Q: The target is a bacterial large polyvalent protein-associated domain-containing protein, or possibly one domain of it: MDDILNKDERFRYMLLDRMRTDCEYYLGNGGRNARELWAGDEQLQIEYMVALYNSFDEDSKPQWLTLDEIYEFKELMCDNSYK
The starting design is a 73-residue minibinder: MIAFEKVAEWLREEAKKAAEAGDEISKLAYEYVLEMLKLEKAAGNIPDDADDDELLRKYKYDVEKIKEKLKAQ

Modelled complex:
């Protein structure tokens, strides 16, 4: 975790965008296969994405992703897996 | 050679070729993706028996996306 948070701002934007794309693929044509996620696990994926999102100062938050959207991914990817 | 090592070697060689060609955008894209791969491995998310072609496909896609983002800036 700390290794990704210590990277420069451009790297953190690119990783967060890759992880968002992974979630979209997972829910769509990826067949809910966790191997398609950078983190390899639904819960870990969300934890990494929240950490990356919160690593940006308020005026540097990505304009293409909100925290609400990350929690929506969590609900779609994780809640049914535990039941 | 396991899939992680094959993909890491590919990324290093492509970054070197891009640098020699003066293609700074491609060089940066390969370097960023190599760091993503190393962090994924360090997190324990790339098993030693991962499929070579599948891992390569994912990181080739990442390289092209990052090149596009860098060109738009």
């Amino acid at each position: 975790m700390d290794d990704i948070l210590n990277k420069d701002e451009r790297f953190r934007y690119m990783l967060l965008d890759r992880m968002r794309t992974d979630c979209e693929y997972y829910l769509g044509n990826g067949g809910r296969n966790a191997r398609e996620l950078w983190a390899g696990d639904e819960q870990l994926q969300i934890e990494y994405m929240v950490a990356l999102y919160n690593s940006f100062d308020e005026d540097s938050k990505p304009q293409w992703l909100t925290l609400d959207e990350i929690y929506e991914f969590k609900e779609l990817m994780c809640d049914n897996s535990y039941k | 050679m396991i899939a992680f090592e094959k993909v890491a070697e590919w990324l290093r060689e492509e970054a070197k070729k891009a640098a020699e060609a003066g293609d700074e955008i491609s060089k940066l894209a390969y370097e960023y993706v190599l760091e993503m791969l190393k962090l994924e491995k360090a997190a324990g998310n790339i098993p030693d028996d991962a499929d070579d072609d599948e891992l390569l496909r994912k990181y080739k896609y990442d390289v092209e996306k990052i090149k596009e983002k860098l060109k738009a800036q």
Where do they meet?

A: The binder's second and third helices lie on a mostly helical site. The target offers hydrophobic Phe11, Met14 and Leu15, a loop bearing Trp38, and charged residues including Lys7, Arg10, Asp17 and Arg18. All structures and outcomes here come from computation, with predicted interfaces assessed in place of measurements.

Q: Would methionine in place of the binder's Tyr32 be a gain or a loss for predicted binding?

A: Neither is predicted. Tyrosine, in the second helix, rests against the target's Arg10, Phe11 and Met14. Methionine retains the latter two, which apparently suffices. The baseline, meaning the best design so far, stays.

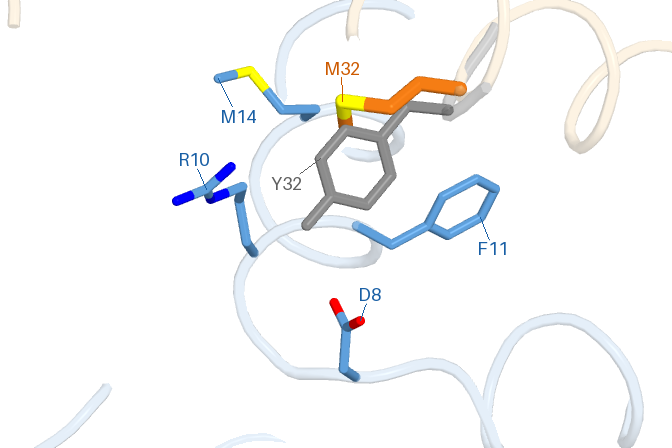
Methionine in place of Tyr32 near the target's Arg10, Phe11 and Met14, with the old side chain gray, the new orange and the target blue. Dashes in these pictures mark polar contacts in a single prediction; some don't hold up in repeat predictions, and the text doesn't count them.

Q: Is aspartate in place of Glu40, with leucine in place of Glu54, expected to gain or lose affinity?

A: It is expected to lose a great deal. Glu40 lies against the target's Trp38, while Glu54, in the third helix, sits near the target's like-charged Glu36. The variant has no reliable modelled position, and the two mutations' effects cannot be separated here.

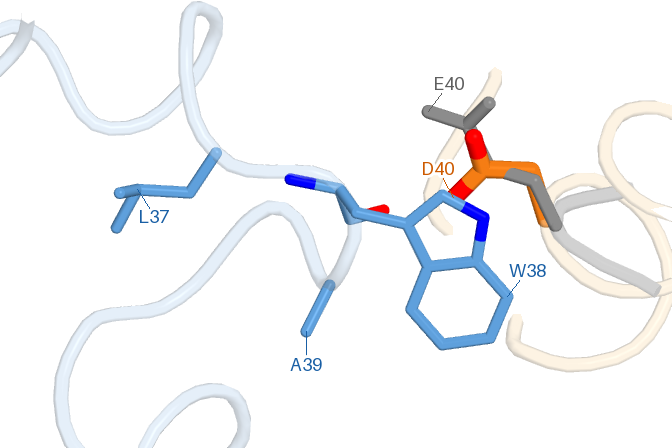
Aspartate in place of Glu40, beside the target's Trp38.

Q: What does valine in place of Ile66 do to predicted binding?

A: Nothing. Both branched side chains reach the target's Met14 from the third helix, so the extra carbon seems dispensable. Isoleucine stays.

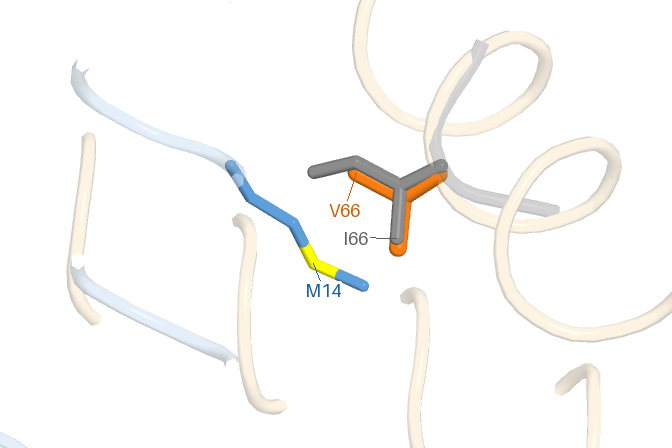
Valine in place of Ile66, beside the target's Met14.

Q: Do valine in place of Tyr32, tyrosine in place of Glu35, histidine in place of Asn45 and glycine in place of Asp62 together improve on the baseline?

A: No, they are predicted to be far worse. The original residues contact the target's Met14, Lys7, Ala39 and Arg18 respectively, two through salt bridges. No convincing complex emerges, and no single mutation can be blamed.

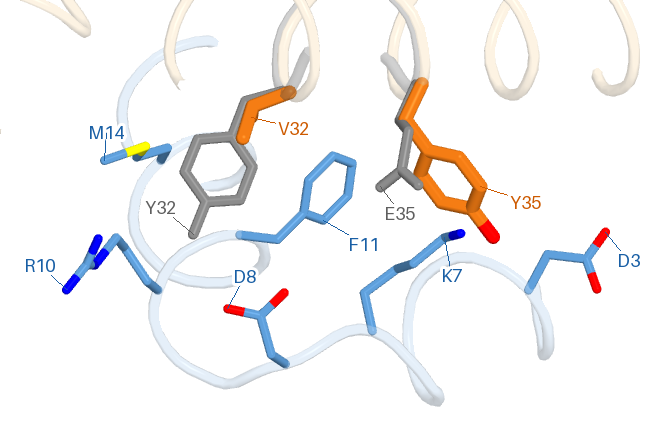
Valine in place of Tyr32 and tyrosine in place of Glu35, overlaid on the earlier pose near the target's Lys7, Phe11 and Met14.

Q: Would aspartate in place of Glu40, alone, be a gain or a loss?

A: A predicted loss, with the binder's placement uncertain. Aspartate keeps the charge but is one carbon shorter, so it may lie less well against the target's Trp38.

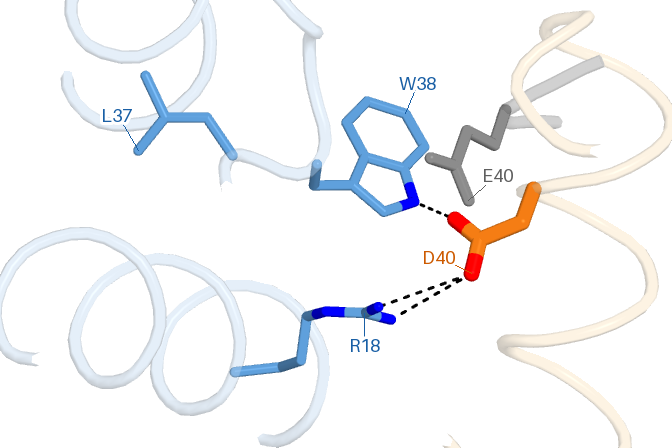
Aspartate in place of Glu40, near the target's Arg18 and Trp38.

Q: How is predicted affinity likely to respond to glutamine in place of Tyr32?

A: It is likely to fall. No dependable pose shows new contacts, but a neutral amide may be a poor substitute for the ring against the target's Phe11 and Met14.

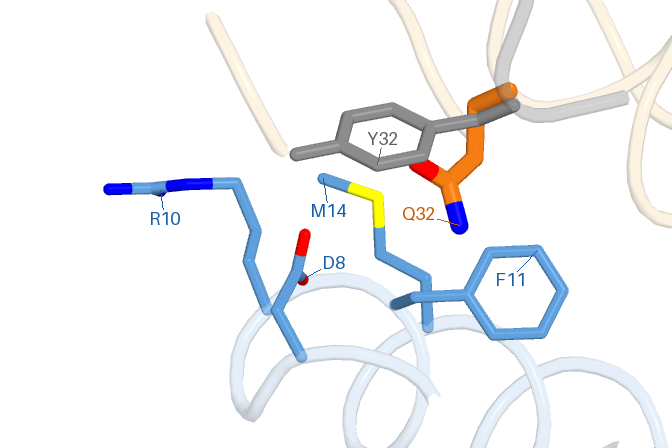
Glutamine in place of Tyr32, near the target's Phe11 and Met14.

Q: Briefly, what follows from aspartate in place of Tyr32, with methionine in place of Ala50?

A: No predicted change, so neither is kept. Asp32 gives up the target's Phe11 but still touches Met14 and forms a salt bridge with Arg10, perhaps compensating in a way glutamine cannot. The binder's Met50, in a loop, only grazes the target's Arg35.

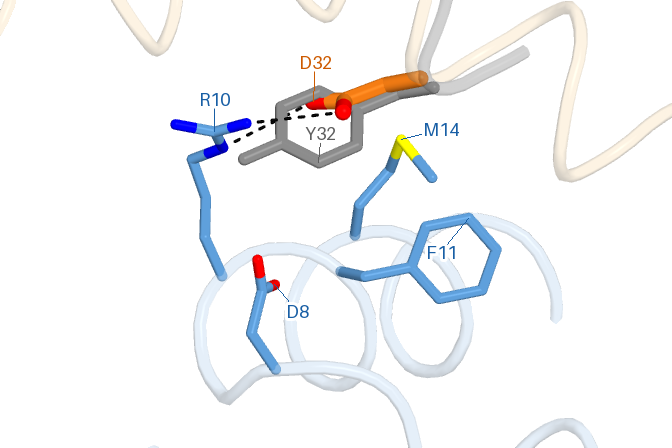
Aspartate in place of Tyr32, near the target's Arg10 and Met14.

Q: Is isoleucine in place of Leu70 an improvement?

A: No, it is predicted to be on par. This third-helix position keeps the target's Arg10 and loses Met14, apparently at little cost. Leucine stays.

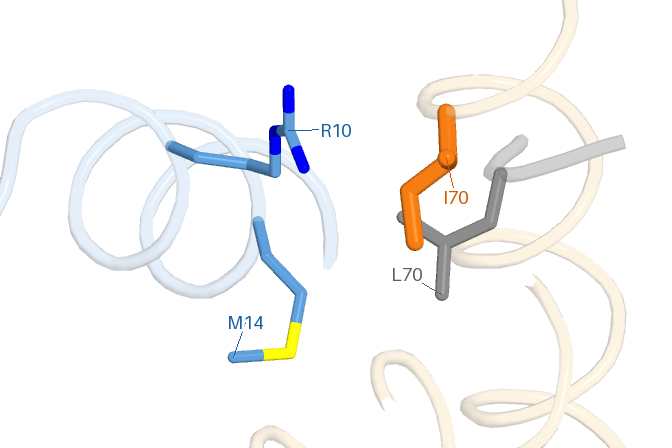
Isoleucine in place of Leu70, near the target's Arg10 and Met14.

Q: Would isoleucine in place of Ala43 help or hurt modelled binding?

A: It is predicted to help, and joins the baseline. Alanine, in the second helix, hardly reaches the target's Tyr48. Isoleucine nestles against Trp38, Ala39 and Tyr48, probably filling an underused hydrophobic patch.

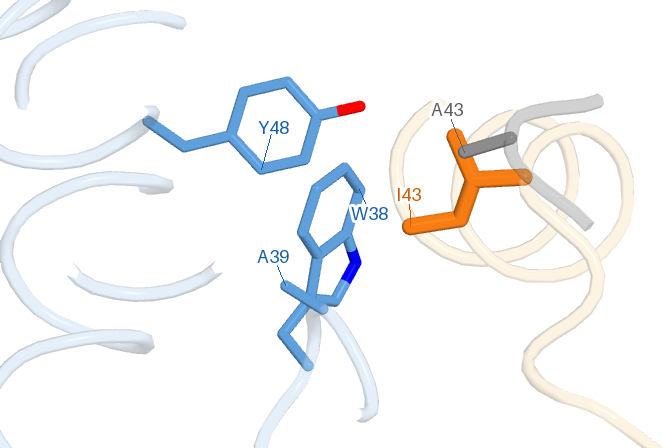
Isoleucine in place of Ala43, by the target's Trp38, Ala39 and Tyr48.

Q: Is threonine in place of Asp62 predicted to raise or lower affinity?

A: It is predicted to raise it, so the mutation is carried forward. This third-helix residue loses its salt bridge to the target's Arg18 but still leans on it. The binder's Met36 now reaches Arg18 too, and Tyr32 hydrogen-bonds to the target's Arg10. Closer packing may outweigh the lost charge pair.

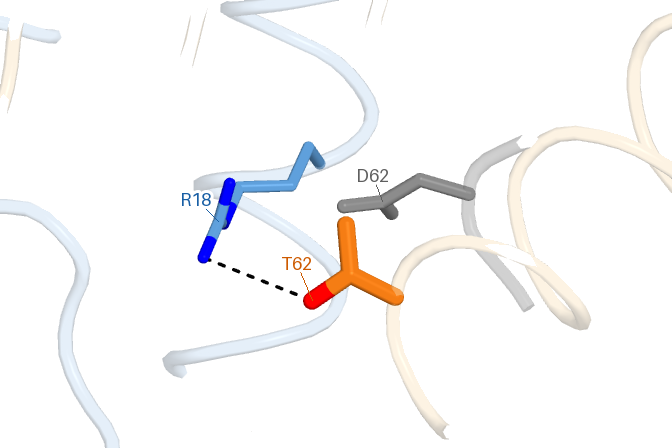
Threonine in place of Asp62, beside the target's Arg18.

Q: What is predicted for isoleucine in place of Glu40?

A: Decline. Isoleucine still touches the target's Trp38, but the binder's Ile43 no longer does. Branching near the backbone may suit this spot less than a long, flexible side chain.

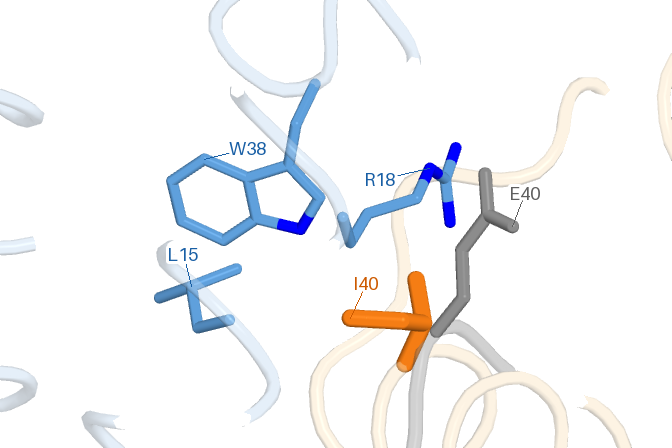
Isoleucine in place of Glu40 near the target's Arg18 and Trp38, with the old binder overlaid on the new pose.

Q: Does alanine in place of Asn45 beat the baseline?

A: Yes, it is a predicted improvement and is kept. This loop residue trades a hydrogen bond to the backbone of the target's Trp38 for contact with Ala39. A small nonpolar group may fit more easily, though the contacts alone do not explain the gain.

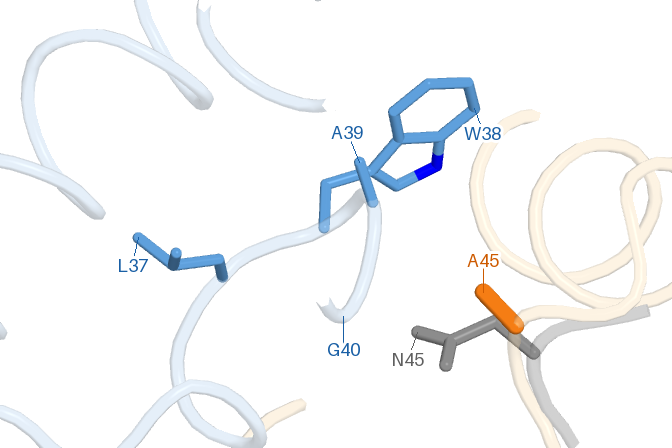
Alanine in place of Asn45, by the target's Trp38 and Ala39.

Q: Would proline in place of Glu40 be a gain or a loss?

A: A large predicted loss. Proline still meets the target's Trp38, but lacks the backbone hydrogen a helix needs and probably distorts it. The binder's Ile43 loses Trp38, and hydrogen bonds to the target's Arg10 and Arg18 disappear.

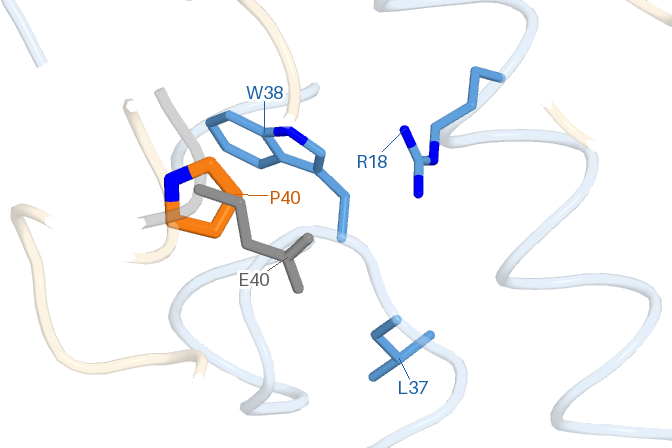
Proline in place of Glu40, near the target's Arg18 and Trp38.

Q: What is expected for affinity with isoleucine in place of Glu35?

A: A steep drop is expected, and the complex cannot be modelled with confidence. This second-helix glutamate pairs with the target's Lys7 while lying against Phe11. Isoleucine cannot supply the charge, which may explain the drop.

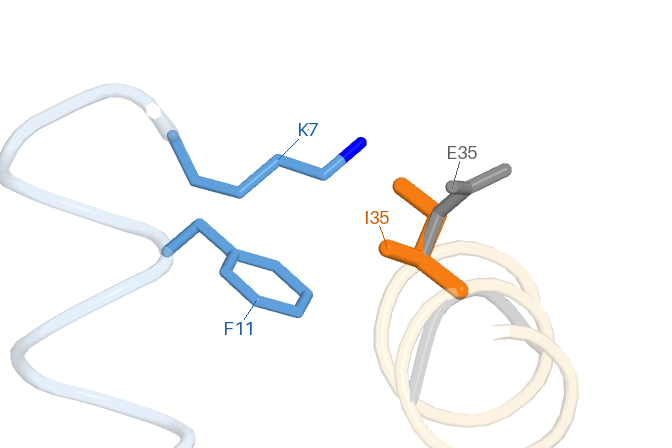
Isoleucine in place of Glu35, overlaid on the earlier pose near the target's Lys7 and Phe11.

Q: What comes of methionine in place of Tyr32, with glutamine in place of Glu40?

A: Improvement is predicted, and both are kept. Met32 loses tyrosine's hydrogen bond to the target's Arg10 but covers Arg10, Phe11 and Met14. Gln40 keeps glutamate's length and its contact with the target's Trp38, adding a hydrogen bond to that residue's backbone. Methionine alone made no difference on an earlier baseline, which suggests glutamine contributes without proving it.

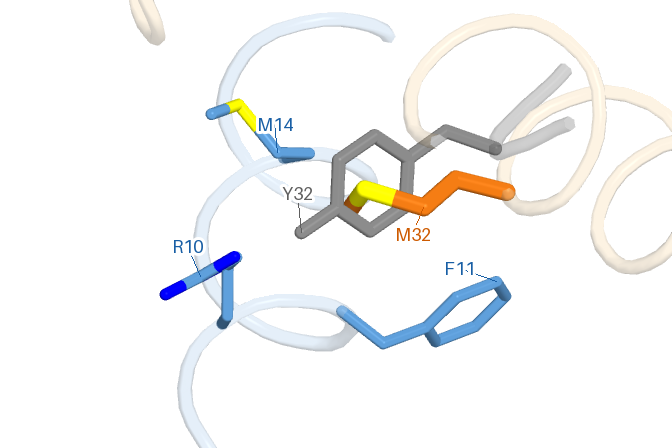
Methionine in place of Tyr32, against the target's Arg10, Phe11 and Met14.

Q: Do glutamate in place of Leu28, arginine in place of Glu68, isoleucine in place of Lys69 and arginine in place of Lys71 improve on the baseline?

A: Yes, in the prediction, and all four are adopted. Position 28, in the second helix, turns simple contact with the target's Arg10 into a salt bridge. In the third helix, Ile69 keeps the target's Met14 and gains Tyr13, while the binder's Lys65 takes over the salt bridge to Asp17. Positions 68 and 71 have no steady target contact before or after. The credit belongs to the set.

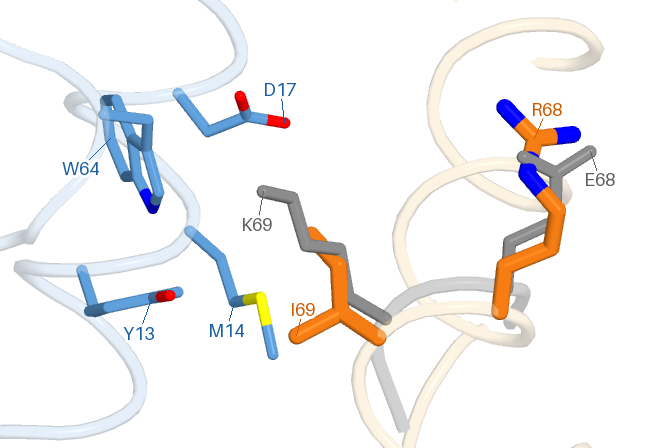
Isoleucine in place of Lys69 and arginine in place of Glu68, near the target's Tyr13, Met14 and Asp17.

Q: Would tyrosine in place of Glu28 be a gain or a loss?

A: Neither is expected, so glutamate stays. Tyrosine rests against the target's Arg10 instead of pairing with its charge, suggesting that either interaction serves.

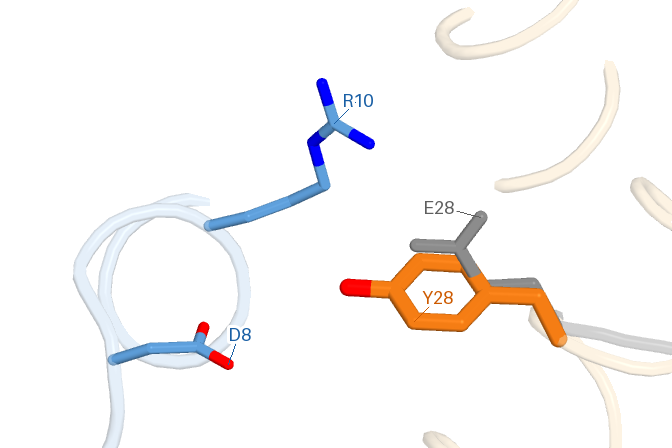
Tyrosine in place of Glu28, near the target's Arg10.

Q: Which design is best overall?

A: The one carrying Glu28, Met32, Gln40, Ile43, Ala45, Thr62, Arg68, Ile69 and Arg71. It has a confidently modelled interface and is predicted to bind far better than the start. Its sequence is: MIAFEKVAEWLREEAKKAAEAGDEISKEAYEMVLEMLKLQKAIGAIPDDADDDELLRKYKYTVEKIKRILRAQ

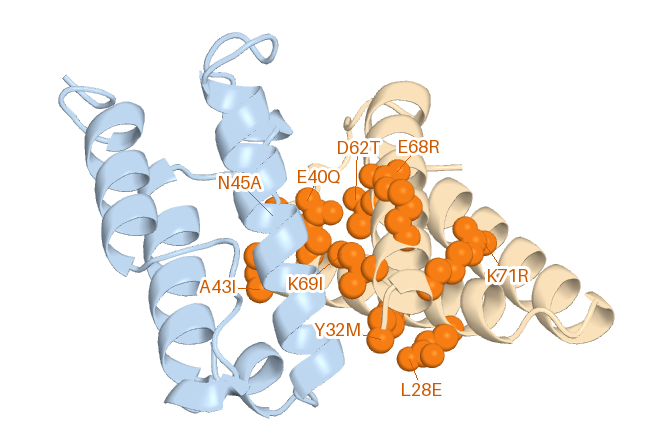
The whole final complex, with the target pale blue, the binder pale orange and side chains that differ from the start as orange spheres.

Q: What does this target want from a binder?

A: The predictions favor a hydrophobic center with charge pairs around it. The binder's Met36 and Leu39 cover the target's Phe11 and Trp38, and its Ile66, Ile69 and Leu70 cover Met14, although the steps never mutate positions 36 or 39. Near the target's Trp38 loop, the favored binder residues are a bulky hydrophobic one at 43, a small one at 45 and a long polar one at 40. Threonine at 62 is preferred to aspartate against the target's Arg18.

At the edges, the predictions favor keeping the binder's Glu35 opposite the target's Lys7, while binder positions 54, 57, 58 and 65 supply further salt bridges. Positions 28, 66 and 70 tolerate some substitution, and 32 accepts tyrosine or methionine. The choices to avoid are glutamine at 32, isoleucine at 35, and aspartate, isoleucine or especially proline at 40.